User: How does this nanobody sit on its target, the phosphonate C-P lyase system protein PhnH from Hahellaceae?

Target: MNTMVSGLQDASTQAQQIFRNILGAMAEPGRLFQLDKLDGPAGLNSATWQSCLALADLDTNIWIEPAVRTPQALDALRFHTGCRYTEQAEDADFAIASSNLSTPLSTFKQGSDEYPDRSCTLIVQVSDLTRGQRLRLTGPGIQSERTITIADISPDWVAQLQFNRKAFPCGIDLILTSGELLMALPRTTQITLINECASKETTCTSQ

Starting binder: EVQLVESGGGVVQPGGSLRLSCVASRITFRLQIMAWYRQTPGNQRDWLATILRYDRTKYADSVKGRFTVSRDNAKNTVYLQMNSLRPEDTALYYCRDFYYQYWGQGTLVTVSS

Structure prediction before any mutation:
């Protein structure tokens, strides 16, 4: 038996606050935002759930990676947003996945030269945004560089992000979530791995 | 430009205690998410503890029960209370902010038998 999860209590005000946080995250990639606590359906963390509540509507096709897809999540999304579920990743306006996603990022809607904004937004649920692999970010919205961490990601995942950047002005934008925490990696952001300390010297550089 | 400055490191015997401080030099109250890390030569930085809004905290298993992160927003300061220190806690300790993604310069803790 699946209990229907609650949506936003004051939908107008709360959705606006969530939307402003997402816009802020997109404008300044790599800044970490903490949303208010709101428990989501099975498979969706709080920040993913709130992002869907703020962004999805009757015209939105949502795809969920099978590994995180649950009946409760599908029911809750349909009930609270009216969105349509699609089994085809290439049709999705919003996609929800884990960091273990095997689907190439190029599978999702990339936009076109005429309408680059008609692309997928991919929400990637990661185990932790306050520890893990260090990555260097540069590009619009970043003064010089910014160092972030993402737990439990593979080099292949990082390579996918770098390839996505090369598709500019086409490509997809990413929202990374962990619990109620959220950051964004728009397609314009350049991403490189930071070398690990591998020797007796202390010349390893963080930020 | 904002700087994070760690202090409170030093030499202590096993079983002892230290309290580290991380002070933000010019920050407004936007530093809601903060964390502590440590690093030994030749190794990557190890995450220790994170403090979130409303003082929610998370700890690495290696320090849970011995270390406590807290903050004083009026002083723009985050603390790491370290109890029951062991020689393997010897490291350079860093604080970090997640809004600006700044890292401090570190403060050295040495636990010597």
């Amino acid at each position: 038996m699946n209990t229907m999860v609650s949506g936003l209590q004051d939908a107008s005000t709360q959705a606006q606050q969530i939307f402003r946080n997402i816009l802020g995250a997109m404008a300044e990639p790599g800044r970490l935002f903490q949303l208010d606590k709101l428990d989501g359906p099975a498979g969706l963390n709080s920040a993913t759930w709130q992002s869907c509540l703020a962004l999805a509507d009757l015209d939105t096709n949502i795809w969920i990676e099978p590994a995180v897809r649950t009946p409760q999540a599908l029911d809750a999304l349909r009930f609270h947003t009216g969105c349509r579920y699609t089994e085809q990743a290439e049709d999705a306006d919003f996609a929800i996945a884990s960091s273990n996603l095997s689907t190439p990022l190029s599978t999702f809607k990339q936009g076109s030269d005429e309408y680059p904004d008609r692309s997928c937004t991919l929400i990637v649920q990661v185990s932790d945004l306050t520890r893990g692999q260090r990555l260097r970010l540069t590009g619009p919205g970043i003064q010089s560089e910014r160092t972030i961490t993402i737990a439990d990601i593979s080099p292949d995942w990082v390579a996918q992000l770098q390839f996505n950047r090369k598709a500019f002005p086409c490509g997809i934008d990413l929202i990374l979530t962990s619990g109620e925490l959220l950051m964004a990696l728009p397609r314009t952001t350049q991403i490189t791995l930071i070398n690990e300390c591998a020797s007796k010297e202390t010349t390893c550089t963080s930020q | 430009e904002v700087q994070l400055v760690e202090s409170g490191g030093g030499v202590v015997q096993p079983g002892g205690s230290l309290r580290l401080s991380c002070v933000a030099s010019r920050i407004t109250f936007r530093l809601q998410i903060m964390a502590w890390y440590r690093q030994t030569p030749g190794n990557q930085r190890d995450w220790l503890a994170t403090i979130l809004r409303y003082d929610r905290t998370k700890y690495a298993d290696s320090v849970k029960g011995r270390f406590t992160v807290s903050r004083d927003n009026a002083k723009n300061t985050v603390y790491l209370q370290m109890n029951s220190l062991r020689p393997e806690d010897t490291a350079l300790y860093y604080c970090r902010d997640f809004y600006y993604q700044y890292w401090g310069q570190g403060t050295l803790v040495t636990v010597s038998s």

Reply: All structures and outcomes here come from computation, not experiment. Numbering is sequential along each chain rather than by an antibody scheme.

In CDR3, Phe98 pairs its backbone with target Leu32, while Tyr99 and Tyr100 lie against target Arg31. In CDR2, Arg53, Arg56 and Lys58 form salt bridges with target Asp36, Glu180 and Asp128. Framework Tyr37 and Trp47 meet the target loop at Thr130 and Arg131.

User: Is p.Leu52Phe + p.Phe98Gly + p.Tyr99Val favourable for binding?

Reply: No, it is predicted to be strongly unfavourable. No reliable pose emerges, so the new contacts are unknown. The variant removes rings that rested on target Leu32, Thr130, Arg31 and Phe33, but no single swap can be blamed. The starting design remains the parent.

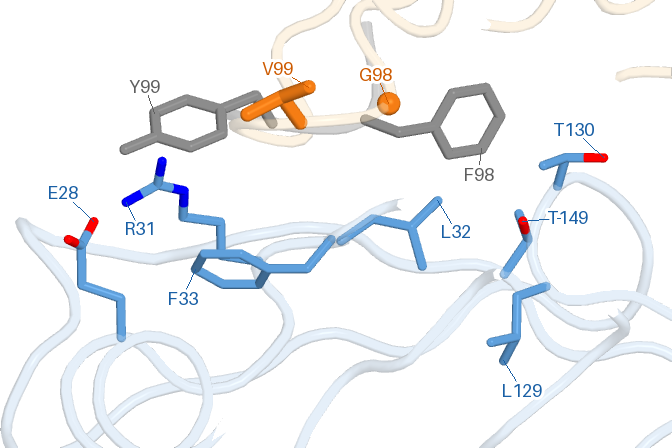
The swaps p.Tyr99Val + p.Phe98Gly near target Arg31, Leu32 and Thr130, with old side chains gray, new ones orange and target residues blue. Here and below, any dashes link polar atoms that lie close in one sampled model; the text counts only contacts that most of the models share.

User: Predict which way p.Leu52Phe alone shifts affinity.

Reply: Downward; predicted affinity drops, so the parent stays. Phe52 keeps leucine's contact with target Leu181 and reaches target Gln34, and binder Trp103 gains target Thr147. However, binder Thr50 loses its hydrogen bond and packing with target Thr130. The larger ring may shift how this parent sits.

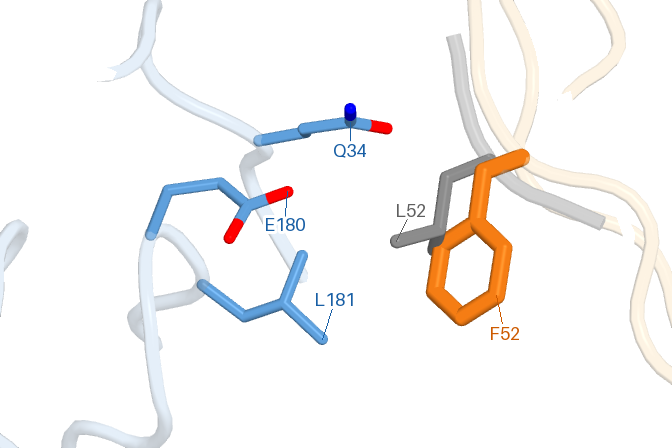
The swap p.Leu52Phe beside target Gln34, Glu180 and Leu181.

User: How does p.Arg53Thr + p.Tyr99Met + p.Tyr100Asp alter the interaction?

Reply: The modelled interaction is greatly diminished, and the variant cannot be placed with confidence. Threonine cannot reproduce Arg53's salt bridge to target Asp36, and the tyrosines against target Arg31 are gone. Either loss could contribute. The parent is unchanged.

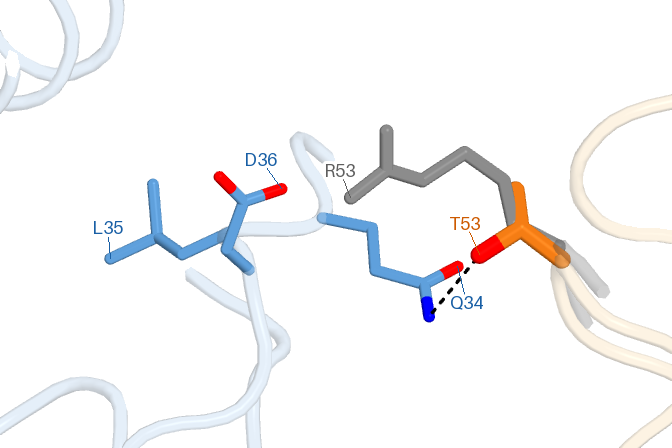
The swap p.Arg53Thr with target Gln34, Leu35 and Asp36.

User: Would p.Leu52Val + p.Arg96Lys + p.Tyr99Phe be worth keeping?

Reply: No, predicted binding declines. Val52 touches target Gln34 instead of Leu181. Lys96 only grazes target Thr147, whereas arginine hydrogen-bonded to target Thr149. Phe99 still lies against target Arg31 and Phe33 but lacks tyrosine's hydrogen bonds to Arg31. The lost polar contacts are a plausible cause.

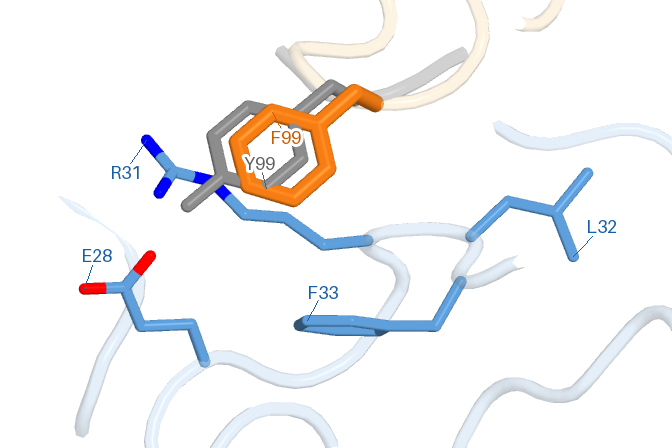
The swap p.Tyr99Phe near target Arg31 and Phe33.

User: Which direction does binding move with p.Tyr99Thr?

Reply: Sharply downward in the prediction, so the parent stands. Tyrosine hydrogen-bonded to target Arg31 and leaned on target Phe33, while threonine merely brushes target Arg31 and Leu32. In this parent, nothing appears to compensate for the missing ring.

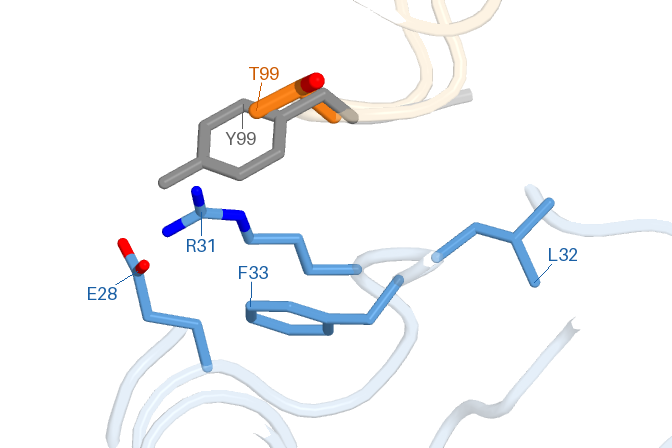
The swap p.Tyr99Thr beside target Arg31, Leu32 and Phe33.

User: Is p.Ile33Tyr + p.Thr50Lys + p.Arg53Tyr a favourable change?

Reply: No, it is computed to be highly unfavourable and is dropped. In the parent, Ile33 touches target Leu32 and Gln34, Thr50 bonds to target Thr130, and Arg53 pairs with target Asp36. Crowding or lost polar contacts could matter, but without a dependable pose the cause stays open.

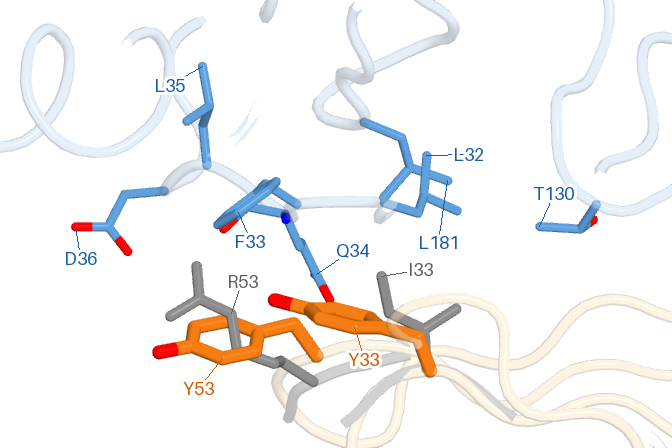
The swaps p.Arg53Tyr + p.Ile33Tyr, laid onto the parent's pose, with target Leu32, Gln34, Asp36 and Leu181.

User: Predict how p.Thr50Val shifts affinity.

Reply: Steeply downward; affinity is expected to fall, and the parent stays. Valine is about threonine's size but lacks the hydroxyl that bonded to target Thr130. This suggests that a small polar residue suits the spot, though no trustworthy pose shows whether that bond is the reason.

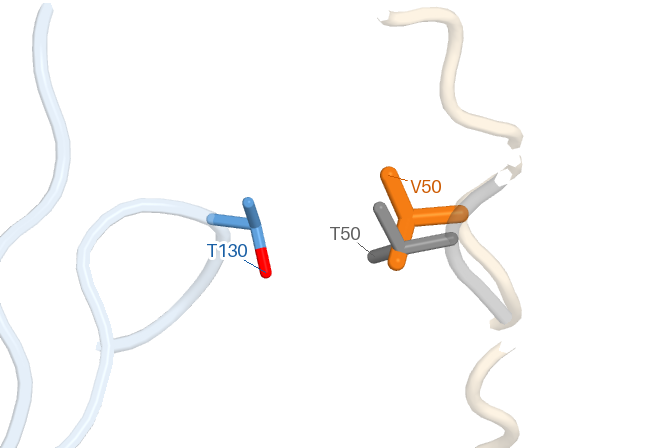
The swap p.Thr50Val next to target Thr130.

User: State how p.Leu52Phe + p.Phe98Leu + p.Tyr99Thr alters the interaction.

Reply: The predicted interaction is enhanced, and this variant becomes the parent. Leu98 keeps the packing against target Leu32 and Thr130, while the backbone pairing with Leu32 passes from binder position 98 to Thr99. Binder Tyr100 gains hydrogen bonds to target Arg31 and Arg146, Trp103 meets target Arg134, and Phe52 spans target Gln34 and Leu181. Binder Ile33 loses its packing and Thr50 its hydrogen bond, so that bond is evidently dispensable here.

The swaps at 52 and 99 each hurt alone. Leu98 may let the loop settle differently and accommodate them, but no variant isolates it.

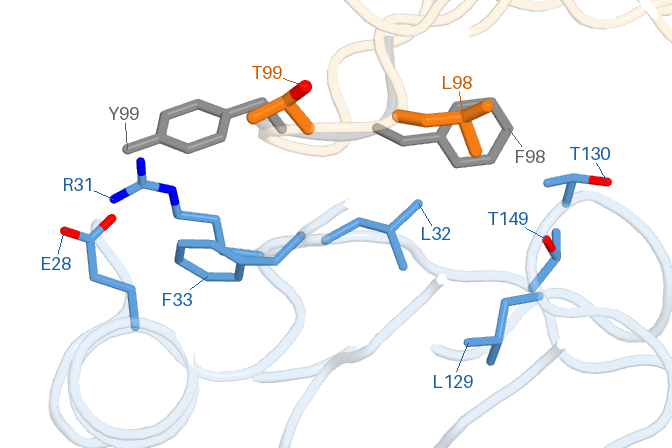
The swaps p.Phe98Leu + p.Tyr99Thr among target Arg31, Leu32 and Thr130.

User: Is p.Tyr100Arg worth adopting?

Reply: Not especially; predicted binding barely changes, and Tyr100 stays. Arginine still rests against target Arg31, but gives up the hydrogen bonds to target Arg31 and Arg146 and brings like charges together. The contacts do not explain why this costs so little.

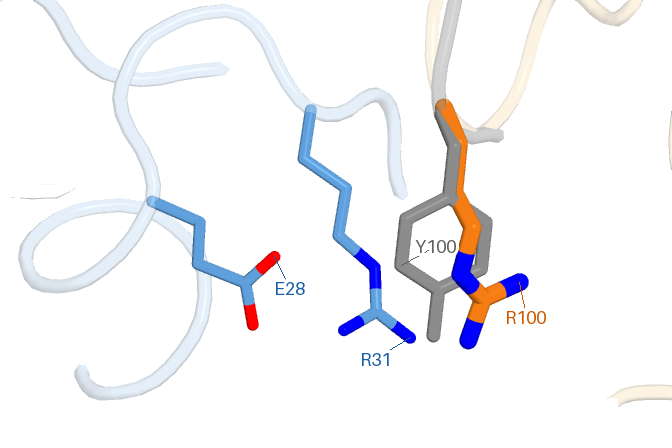
The swap p.Tyr100Arg near target Glu28 and Arg31.

User: Which way does binding move with p.Met34Ala + p.Tyr54Gly + p.Thr99Ser?

Reply: Upward, by prediction, and all three swaps carry forward. Ser99 keeps threonine's backbone pairing with target Leu32. Binder position 34 has no stable target contact before or after, and Gly54 gives up only a glancing touch on target Asp36. These contacts leave the gain unexplained.

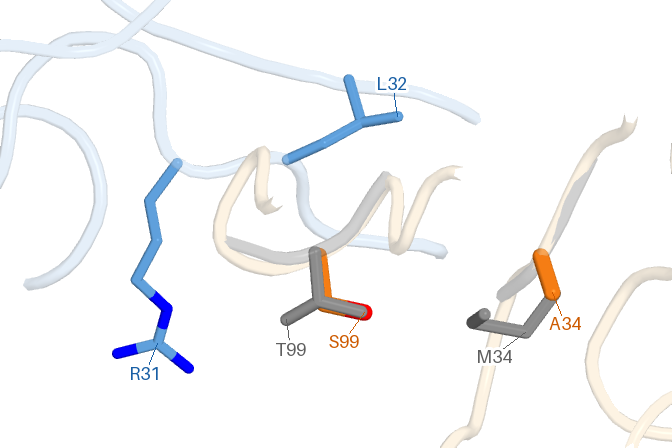
The swaps p.Thr99Ser + p.Met34Ala with target Arg31 and Leu32.

User: What happens to affinity with p.Lys58Glu + p.Leu98Gly + p.Ser99Val?

Reply: Computed affinity falls a long way, so the parent is retained. Glu58 turns a salt bridge with target Asp128 into a meeting of negative charges. Gly98 scarcely reaches target Leu32, where leucine packed against both it and target Thr130. Val99 preserves the backbone pairing. Elsewhere, binder Phe52 gains target Thr130 and Trp103 loses target Thr149. Repulsion and lost packing are likely contributors, in unknown shares.

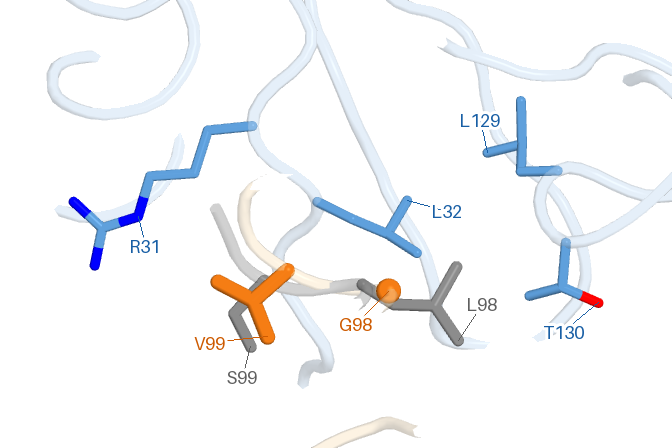
The swaps p.Ser99Val + p.Leu98Gly near target Arg31, Leu32 and Thr130.

User: Does p.Arg53Phe favour binding?

Reply: No, it is predicted to be unfavourable, and Arg53 stays. Phenylalanine keeps the hydrogen bond from its own backbone to target Gln34, but loses arginine's packing there and its bond to the Gln34 backbone. A rigid ring may fit this spot less well than a flexible chain.

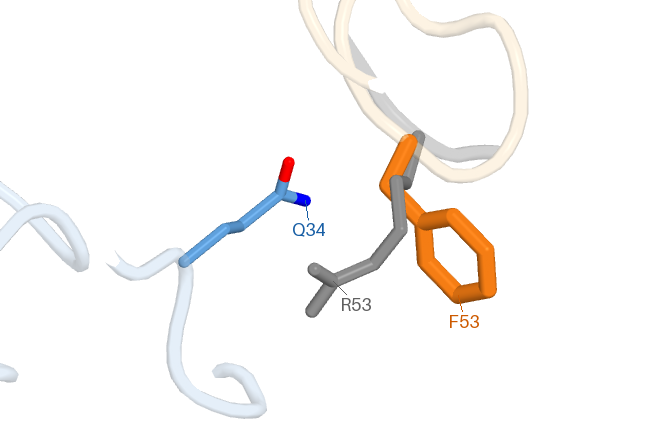
The swap p.Arg53Phe beside target Gln34.

User: Predict the direction in which p.Ile33Phe shifts affinity.

Reply: Upward; modelled affinity rises, making this the parent. Isoleucine only skimmed target Gln34 and Leu181, whereas phenylalanine settles against target Leu32 and Leu181. Its longer hydrophobic reach probably outweighs binder Arg53 losing its bond to the backbone of target Gln34.

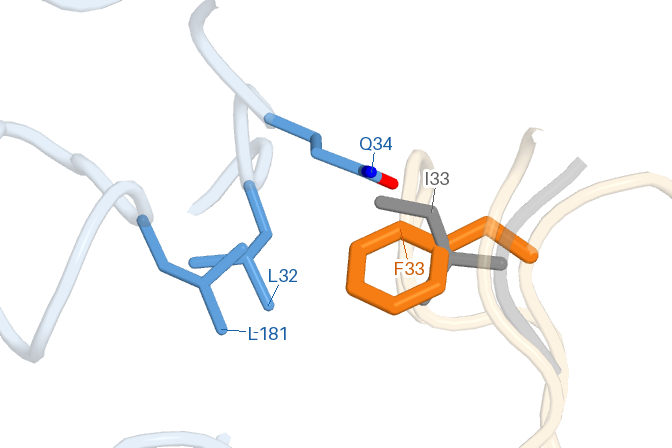
The swap p.Ile33Phe with target Leu32, Gln34 and Leu181.

User: How does p.Ser99Lys change the interaction?

Reply: The predicted interaction is severely diminished, so Ser99 remains. The backbone pairing with target Leu32 survives, but lysine puts a positive charge near target Arg31. Binder Arg96 loses its packing on target Thr149 and Tyr100 its bond to target Arg146, although Arg53 regains its bond to the target Gln34 backbone. Charge and bulk may together unsettle CDR3.

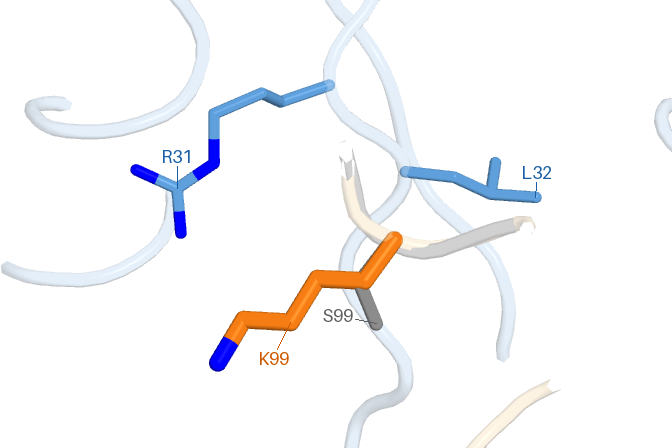
The swap p.Ser99Lys near target Arg31 and Leu32.

User: Would p.Arg53Leu be worth keeping?

Reply: Not especially; expected binding is about the same, and the parent stands. Leucine retains the backbone hydrogen bond to target Gln34 and adds packing there, while binder Lys58 gains a salt bridge to target Asp128. Arginine's charge seems unnecessary in this parent.

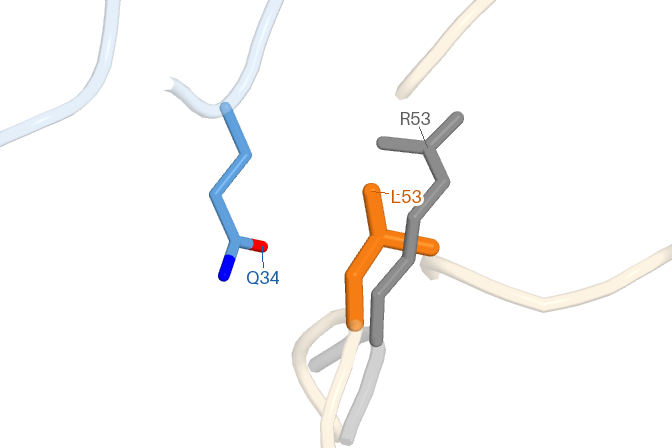
The swap p.Arg53Leu next to target Gln34.

User: Which design is best overall, and what does this target want?

Reply: The best carries p.Ile33Phe + p.Met34Ala + p.Leu52Phe + p.Tyr54Gly + p.Phe98Leu + p.Tyr99Ser. It has a confidently modelled interface and is predicted to bind far better than the start.

Final binder: EVQLVESGGGVVQPGGSLRLSCVASRITFRLQFAAWYRQTPGNQRDWLATIFRGDRTKYADSVKGRFTVSRDNAKNTVYLQMNSLRPEDTALYYCRDLSYQYWGQGTLVTVSS

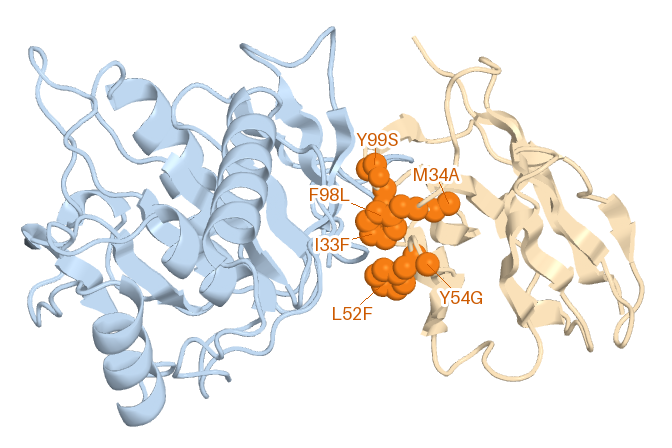
The whole final complex, with the target pale blue, the binder pale orange and side chains that differ from the start as orange spheres.

The predictions favour hydrophobic cover over target Leu32 and Leu181, supplied by binder Phe33, Phe52 and Leu98, and a small polar residue at 99 whose backbone pairs with target Leu32. Context matters, because the swaps at 52 and 99 succeed only in combination with Leu98.

Around that core, binder Tyr37 and Arg96 hydrogen-bond to the backbone of target Thr130, Arg56 pairs with target Glu180, and Gln101 and Trp103 lie along the target strand from Arg146 to Thr149. Binder position 53 accepts arginine or leucine, and 100 accepts tyrosine or arginine.

The predictions argue against valine at 50, phenylalanine at 53 and lysine at 99. Glycine at 98 and glutamate at 58 also look best avoided, though both appear only alongside other swaps.